# Mutating a minibinder against a Flavobacteriaceae outer membrane protein

The target is an outer membrane protein beta-barrel domain-containing protein from Flavobacteriaceae.

Target sequence: MFKKFLFFAILLTSMVTFGQEVRFGAQAGYLNMQDKATYDGTSVSENYSGFFVGALADFTLSESFHLQPSLNYGSVDDTSFLIIPVMAQYHIQESGFYVQAGPQGTISLEDTAEGFNSFGLDLGVGAGYQINENFFVEAKYAFEITNRYSGDGSDDIKSRINTLSVGLGYKF

Starting binder sequence: WNARHVYKSYRSISEERFAPIEDGASDDEAAEFYRMLDELRQAYLNGSPDKFDIFFDIMDYLDEVKAAQ

This is the structural model for those sequences.
């Protein structure tokens, strides 16, 4: 684990050294997770609210385009998740506004019920505003494209977690 | 999700599928349905390995009740 972390850190440092622009930051905010379960056309859903905190790396790829991976800890209804979006961002000229889309991994950190996957792959969309050079606000909605259920009858059973986040962040 | 969240979801699905056939079900059929829901609840609380089998049995039972109407 330490060697892999060190390798990743060296890679990131090399990117900065070779003219890649990167800013690191922290973020926190409101998290809502929708548990949607479906069997043979019958769907039920429940929403749970809580918070997230996390870190981000903002890679400036061009004048308007950024790539922003994040690593977030989220908690709703005493249930913990690791949430890893990798968002492509389009920053609208010098307005401070941006829109974003990208994949997201959502990983349960708790014991999950038998037959259920800890990992889900989502697609996210969102928008944000860079208030000044350091502070930003953003909102993101992600819907799961994978099925959390992997047991018998998985053709008829679907379990998905969708997320809504609204947060404030600071880039160093 | 933990067992509590999963049980809540599958109980809710079972109740949604029973609701449209409830008026045509006998008192004995309704009692059996609720007995099976209690069996499902106990299986989740006790961590029984057969909890999904119980859910599928409930779905099969509701299909039988519907077919008899």
């Amino acid at each position: 684990m330490f060697k892999k972390f060190l390798f990743f850190a060296i890679l990131l440092t090399s990117m900065v050294t070779f003219g890649q622009e990167v800013r690191f930051g922290a973020q926190a905010g409101y998290l809502n997770m929708q548990d949607k379960a479906t069997y043979d056309g019958t769907s039920v859903s429940e929403n749970y609210s809580g918070f997230f905190v996390g870190a981000l790396a903002d890679f400036t790829l061009s004048e308007s385009f950024h790539l922003q991976p994040s690593l977030n800890y989220g908690s709703v209804d005493d249930t913990s998740f690791l949430i890893i979006p990798v968002m492509a961002q389009y920053h609208i000229q010098e307005s401070g506004f941006y829109v974003q889309a990208g994949p997201q991994g959502t990983i349960s950190l708790e014991d999950t019920a038998e037959g259920f996957n800890s990992f889900g792959l989502d697609l996210g969309v969102g928008a944000g505003y860079q208030i000044n050079e350091n502070f930003f606000v953003e909102a993101k909605y992600a819907f799961e494209i994978t099925n959390r259920y992997s047991g018998d009858g998985s053709d008829d059973i679907k379990s998905r977690i969708n997320t809504l986040s609204v947060g404030l962040g600071y880039k160093f | 999700w933990n067992a509590r969240h999963v049980y809540k979801s599958y109980r809710s699905i079972s109740e949604e599928r029973f609701a449209p056939i409830e008026d045509g079900a006998s008192d004995d059929e309704a009692a059996e349905f609720y007995r099976m829901l209690d069996e499902l609840r106990q299986a989740y609380l006790n961590g029984s390995p057969d909890k999904f089998d119980i859910f599928f049995d409930i779905m099969d039972y509701l299909d039988e009740v519907k077919a008899a109407q």

All structures and outcomes here are computed predictions, not laboratory measurements.

## 1. Glu16→His

From what the model says, the binder mutation Glu16→His likely has no effect on binding. Glu16, on helix 1, only grazes the target's Thr42 and Val44. Histidine rests its ring against Val44, but this small addition seems to count for little, and the starting design remains the baseline.

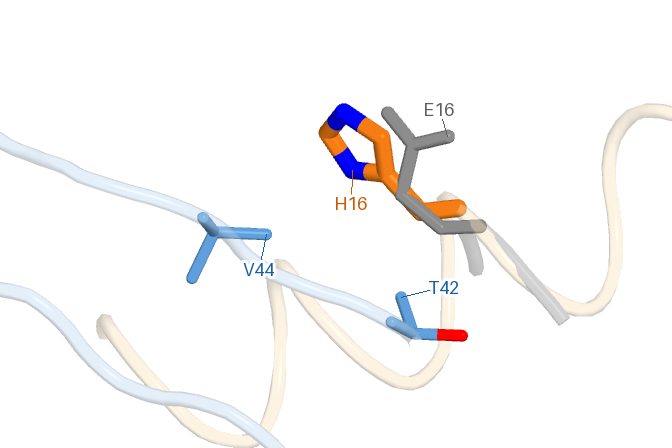
Glu16→His beside target Thr42 and Val44, with the old side chain in gray, the new one in orange and target residues in blue. Throughout, dashed lines are the polar contacts of just the one model drawn; some don't hold up in repeat predictions, and the text doesn't count them.

## 2. Arg4→Lys

Arg4→Lys is predicted to leave binding to the target unchanged. Arg4, early in helix 1, forms a salt bridge with target Asp77, and lysine preserves both the positive charge and the bridge. Binder Tyr10 loses its contact with target Phe116 at no apparent cost. The baseline keeps arginine.

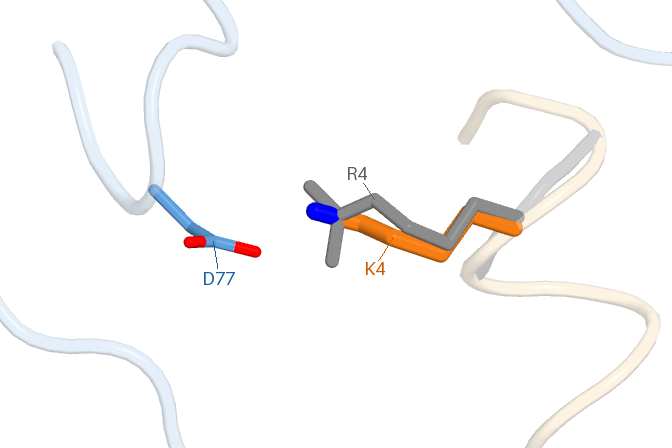
Arg4→Lys next to target Asp77.

## 3. Trp1→His + Arg4→Asn

The expected effect of Trp1→His + Arg4→Asn is that binding gets weaker. Trp1, in the binder's opening loop, hydrogen-bonds to target Asp35 and nestles among Tyr48, Val76, Thr79, Phe81 and Ile161. Histidine offers that largely hydrophobic patch less surface, while neutral asparagine cannot form Arg4's salt bridge. Either loss could matter, but the variant has no reliable placement on the target, so its new contacts are unknown.

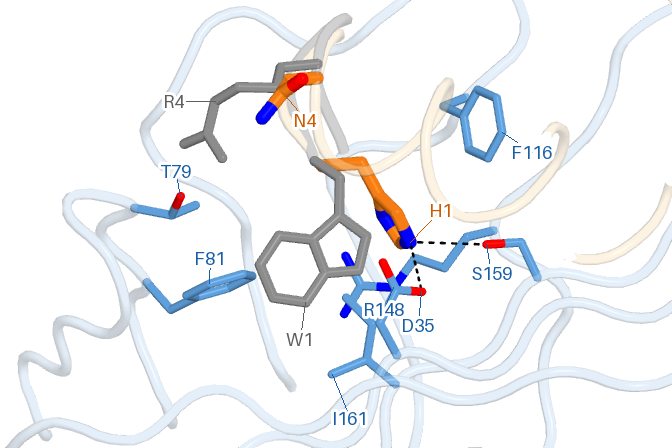
Trp1→His + Arg4→Asn, with target residues including Asp35, Thr79, Phe81 and Ile161.

## 4. Asn2→Ile + Lys8→Tyr

Here Asn2→Ile + Lys8→Tyr sharply lowers predicted binding. In the baseline, loop residue Asn2 just brushes target Asp111 and Ala113, and Lys8 on helix 1 pairs with target Glu46. Tyrosine removes that positive charge, and isoleucine puts a branched hydrocarbon where a polar amide was. The resulting complex is uncertain, and the two effects cannot be separated.

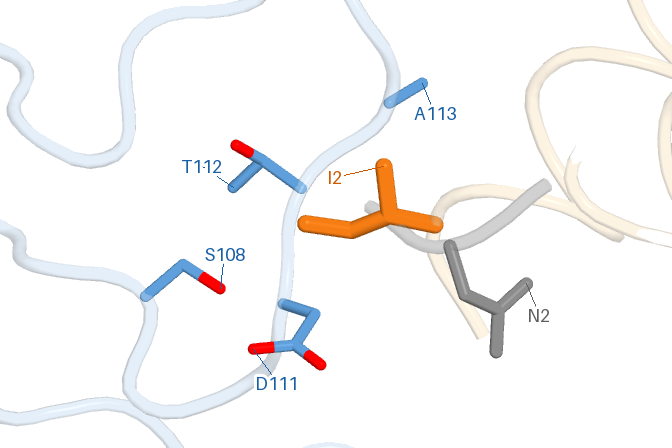
Asn2→Ile near target Ser108, Asp111, Thr112 and Ala113.

## 5. Tyr10→Phe + Arg17→Asp

According to the model, Tyr10→Phe + Arg17→Asp likely diminishes binding greatly. Both sit on helix 1. Tyr10 leans on target Phe116, while Arg17 forms a salt bridge with target Asp40 and hydrogen-bonds to its backbone and to Thr42. Aspartate at 17 would face a like charge, which seems more disruptive than removing the tyrosine hydroxyl, though no dependable structure confirms this.

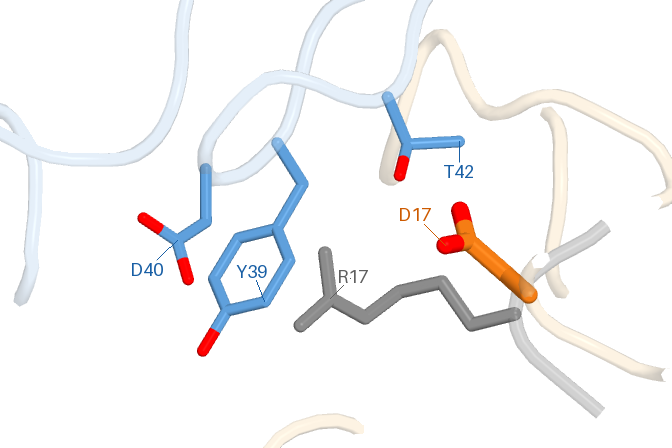
Arg17→Asp laid onto the baseline's pose, with target Tyr39, Asp40 and Thr42.

## 6. Arg4→Tyr

Arg4→Tyr leaves modelled binding about where it was. The salt bridge to target Asp77 disappears and tyrosine finds no lasting partner, while binder Lys8 gains a hydrogen bond to target Tyr48. The bridge therefore looks dispensable, or at least easily compensated. The mutation is not carried forward.

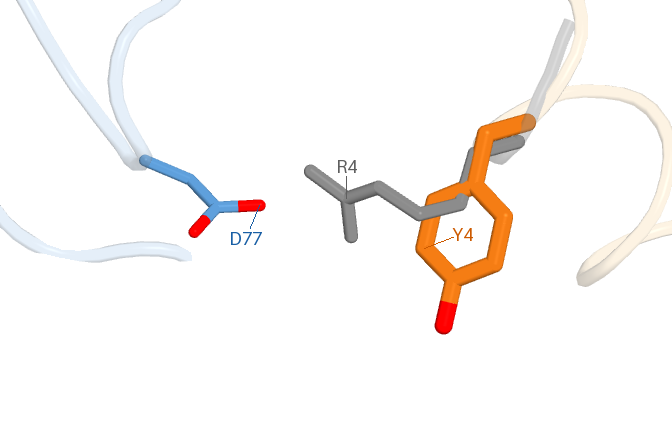
Arg4→Tyr beside target Asp77.

## 7. Trp1→Asn + Ser9→Val

The predicted effect of Trp1→Asn + Ser9→Val is that binding gets much weaker. Trp1 and Ser9, on helix 1, both hydrogen-bond to target Asp35. Valine's side chain cannot make such a bond, and asparagine is too small to cover the surface that tryptophan does. Both are plausible causes, but the model cannot settle how this variant sits.

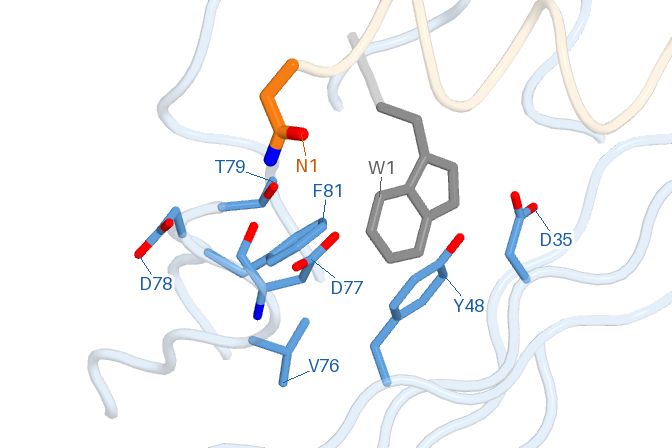
Trp1→Asn overlaid on the baseline's pose, with target residues including Asp35, Tyr48, Val76 and Phe81.

## 8. His5→Trp + Arg17→Glu

Here His5→Trp + Arg17→Glu lowers computed binding steeply. His5, on helix 1, lies against target Tyr48 and hydrogen-bonds to Asp77, in a space where tryptophan may be too bulky. Glutamate at 17 again brings negative charge toward target Asp40. The new contacts are unresolved, and although both charge reversals at 17 fare badly, each comes with another mutation.

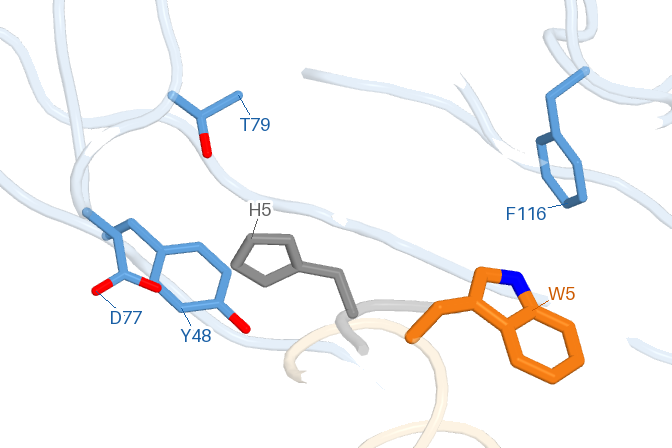
His5→Trp placed on the baseline's pose, with target Tyr48, Asp77, Thr79 and Phe116.

## 9. Arg4→Tyr + Ile13→Tyr

From what the model says, Arg4→Tyr + Ile13→Tyr likely diminishes binding severely. Arg4→Tyr alone is neutral, which points to position 13. There, on helix 1, isoleucine fits against target Ala37, Thr38, Tyr39, Thr42 and Val44. A long aromatic side chain probably overfills that space, although the variant yields no trustworthy arrangement to inspect.

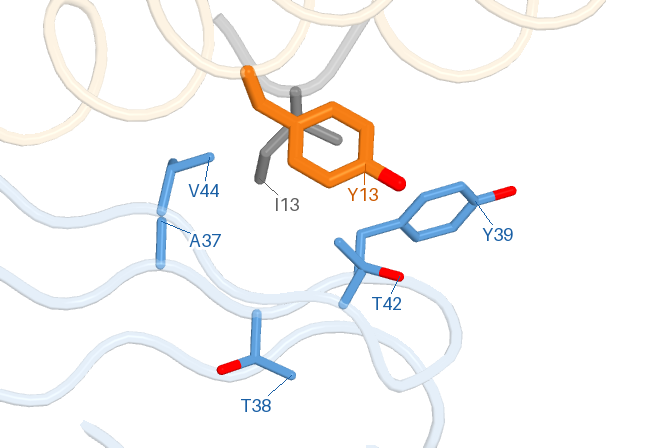
Ile13→Tyr among target Ala37, Thr38, Tyr39, Thr42 and Val44.

## 10. Ser9→Asn

Ser9→Asn is predicted to strengthen binding to the target greatly. Asparagine keeps serine's hydrogen bond to target Asp35 and also reaches Ala37 and Val44. The longer side chain apparently fills space over the target's strands while still satisfying the aspartate. Elsewhere, binder Asn2 gains a hydrogen bond to target Thr79 and binder His5 settles against the same residue, while binder Phe52 leaves target Tyr149. This variant becomes the baseline.

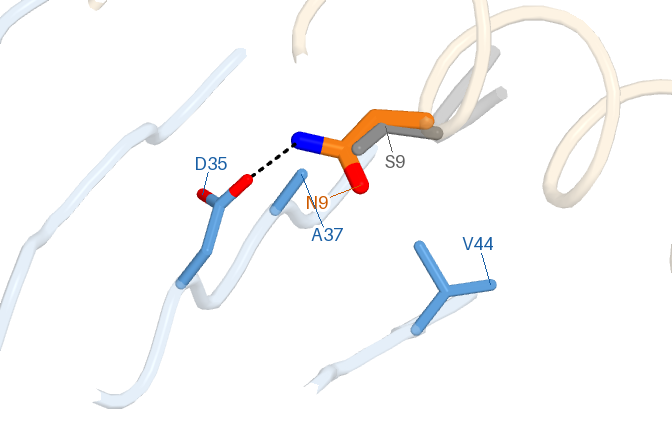
Ser9→Asn with target Asp35, Ala37 and Val44.

## 11. Ile13→Tyr + Arg17→Asn

The expected effect of Ile13→Tyr + Arg17→Asn is that binding gets far weaker. Both original side chains touch target Tyr39 and Thr42. Tyrosine may again crowd this surface, and asparagine lacks the charge and reach that arginine brings to target Asp40. With no credible placement for the variant, these remain inferences.

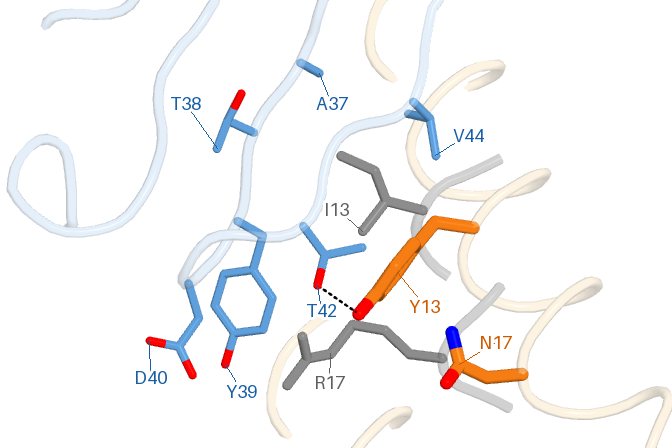
Ile13→Tyr + Arg17→Asn, with target residues including Tyr39, Asp40, Thr42 and Val44.

## 12. Ser12→Arg

Here Ser12→Arg lowers predicted binding. Ser12, on helix 1, touches target Val44. Arginine keeps that contact and adds a hydrogen bond to the Ser45 backbone and a salt bridge with Glu46. Other contacts appear too, but binder Asn2 and His5 let go of target Thr79, and binder Arg17 loses its bond to the backbone of target Tyr39. The losses may outweigh the gains, though the contacts alone do not show why. The baseline stands.

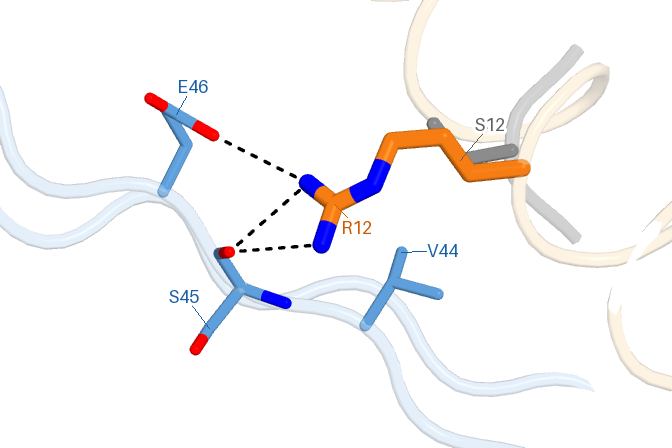
Ser12→Arg alongside target Val44, Ser45 and Glu46.

## 13. Glu16→Lys

By the model's account, Glu16→Lys likely has no effect on binding. Where glutamate hardly reaches the target, lysine lies against Thr42 and hydrogen-bonds to the Ser43 backbone. Meanwhile binder Asn2 loses target Thr79, and binder Tyr10 loses target Phe116 and Ile157. These changes may cancel, and the baseline stays as it is.

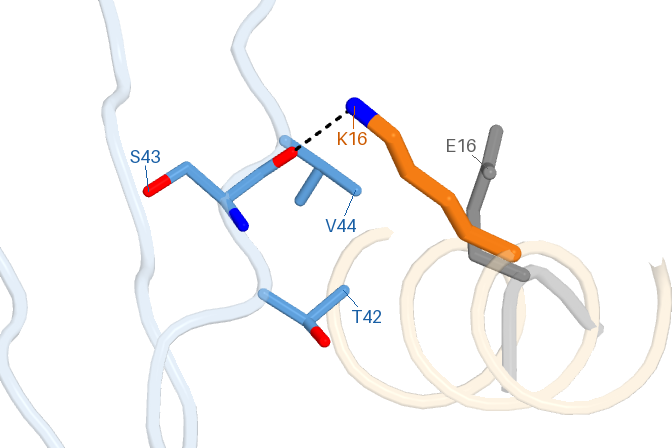
Glu16→Lys near target Thr42, Ser43 and Val44.

## 14. Ser12→Gln + Leu45→Glu

Ser12→Gln + Leu45→Glu weakens modelled binding to the target. Glutamine touches target Val44 just as serine does, and binder position 45, on helix 2, makes no consistent target contact with either side chain. Elsewhere, binder Lys8 and Phe52 gain contacts while Asn2 and Phe56 lose some. Replacing a leucine with a charged residue might disturb the binder's own helix packing, but neither mutation is tested alone.

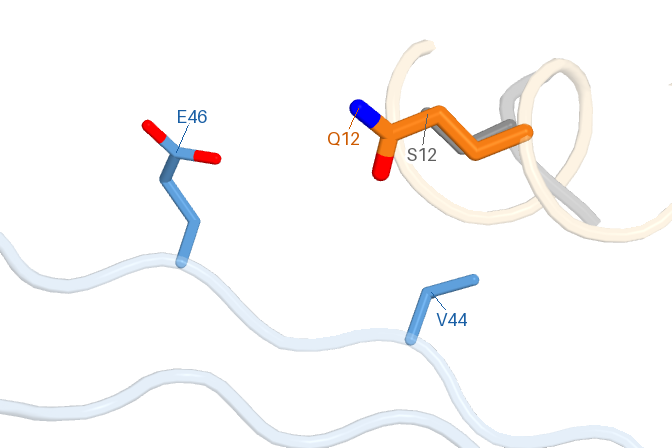
Ser12→Gln beside target Val44 and Glu46.

## 15. Glu16→Lys + Phe52→Ser

The predicted effect of Glu16→Lys + Phe52→Ser is that binding gets stronger. Lys16 again reaches target Thr42 and Ser43. On helix 3, Phe52 has no stable target contact in the baseline, and serine only skims Glu114, Phe116 and Tyr149. However, binder Pro49 now meets target Glu114, and binder Phe55 meets target Ile157. Since Glu16→Lys alone is neutral, the serine or the pairing seems responsible, perhaps by letting helix 3 settle more closely. Both mutations join the baseline.

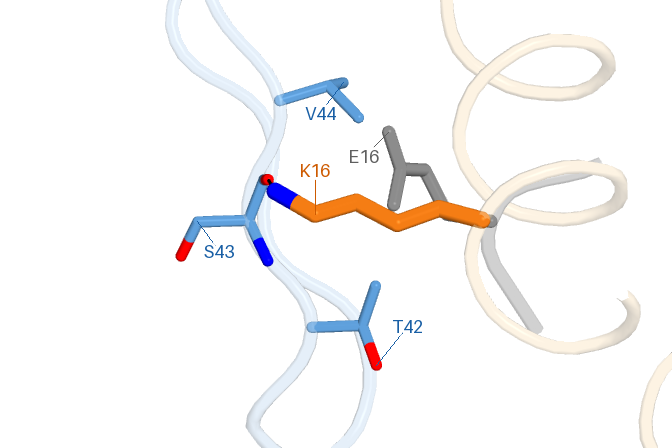
Glu16→Lys with target Thr42, Ser43 and Val44.

## 16. Ser12→Arg + Phe56→Leu

Here Ser12→Arg + Phe56→Leu raises computed binding. Arg12 engages target Val44, Ser45 and Glu46 as in variant 12. On helix 3, leucine keeps Phe56's contacts with target Gly153 and Ile157 but gives up Tyr39, Tyr149 and Ser154, and binder Ser52 now rests on Tyr149. Arginine's earlier penalty thus seems to depend on context. Smaller helix 3 side chains may accommodate it, or leucine may supply the gain itself. Both mutations are carried forward.

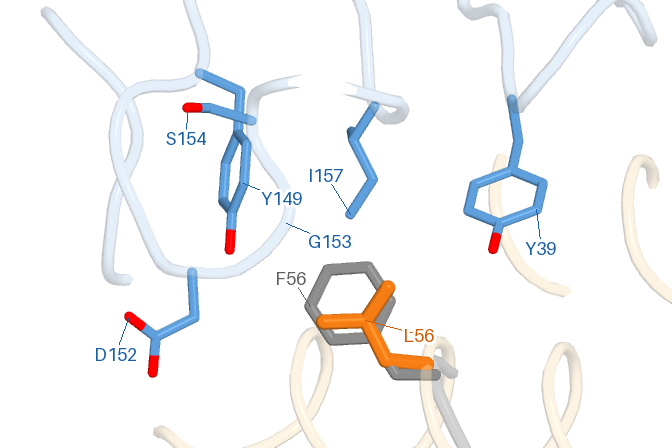
Phe56→Leu, with target residues including Tyr39, Tyr149, Gly153 and Ile157.

## 17. Tyr10→Val

From what the model says, Tyr10→Val likely diminishes binding by a wide margin. Tyrosine's ring lies against target Phe116, whereas valine holds no contact with the target. Binder Ile13, Pro49 and Ser52 also lose target Thr38, Glu114 and Tyr149, respectively. Variants 2 and 13 lose the Phe116 contact harmlessly, so the ring may matter more as a support for the surrounding interface. The baseline keeps tyrosine.

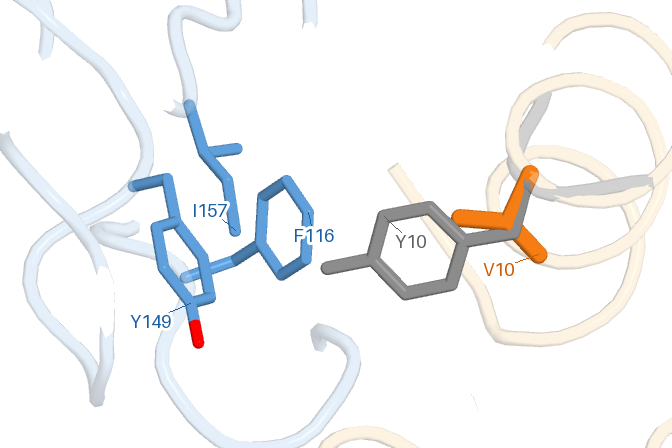
Tyr10→Val near target Phe116, Tyr149 and Ile157.

## The final design and what the target wants

Variant 16 is the best overall, with predicted binding far stronger than that of the start. It carries Ser9→Asn + Ser12→Arg + Glu16→Lys + Phe52→Ser + Phe56→Leu.

Final binder sequence: WNARHVYKNYRRISEKRFAPIEDGASDDEAAEFYRMLDELRQAYLNGSPDKSDIFLDIMDYLDEVKAAQ

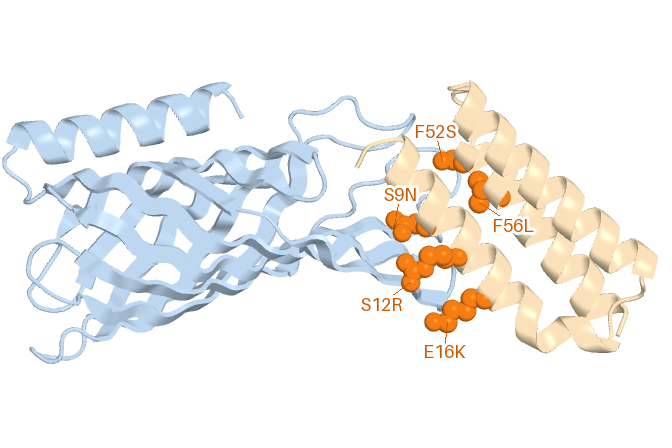
The final complex, with the target in pale blue, the binder in pale orange and side chains that differ from the start as orange spheres.

The predictions favor an interface carried by the binder's opening loop and helix 1. That means a large aromatic tryptophan at 1, a compact hydrophobic isoleucine at 13, tyrosine at 10, and arginine at 17 to meet target Asp40. The clearest single gain comes from asparagine at 9, which combines a hydrogen bond to target Asp35 with packing on the strands. Support for positions 1 and 17 is less direct, resting on their contacts and on paired mutations.

Binder positions 4 and 16 tolerate the substitutions tried alone. On helix 3, the predictions favor the smaller serine at 52 and leucine at 56 in the company of Lys16 and Arg12, while Phe55 and Met59 cover target Tyr39.

They disfavor shrinking positions 1 or 10, putting tyrosine at 13, and removing or reversing the charge at 17. They also caution against adding a salt bridge for its own sake, because Arg12 makes the same contacts in a variant predicted to bind more weakly as in one predicted to bind more strongly.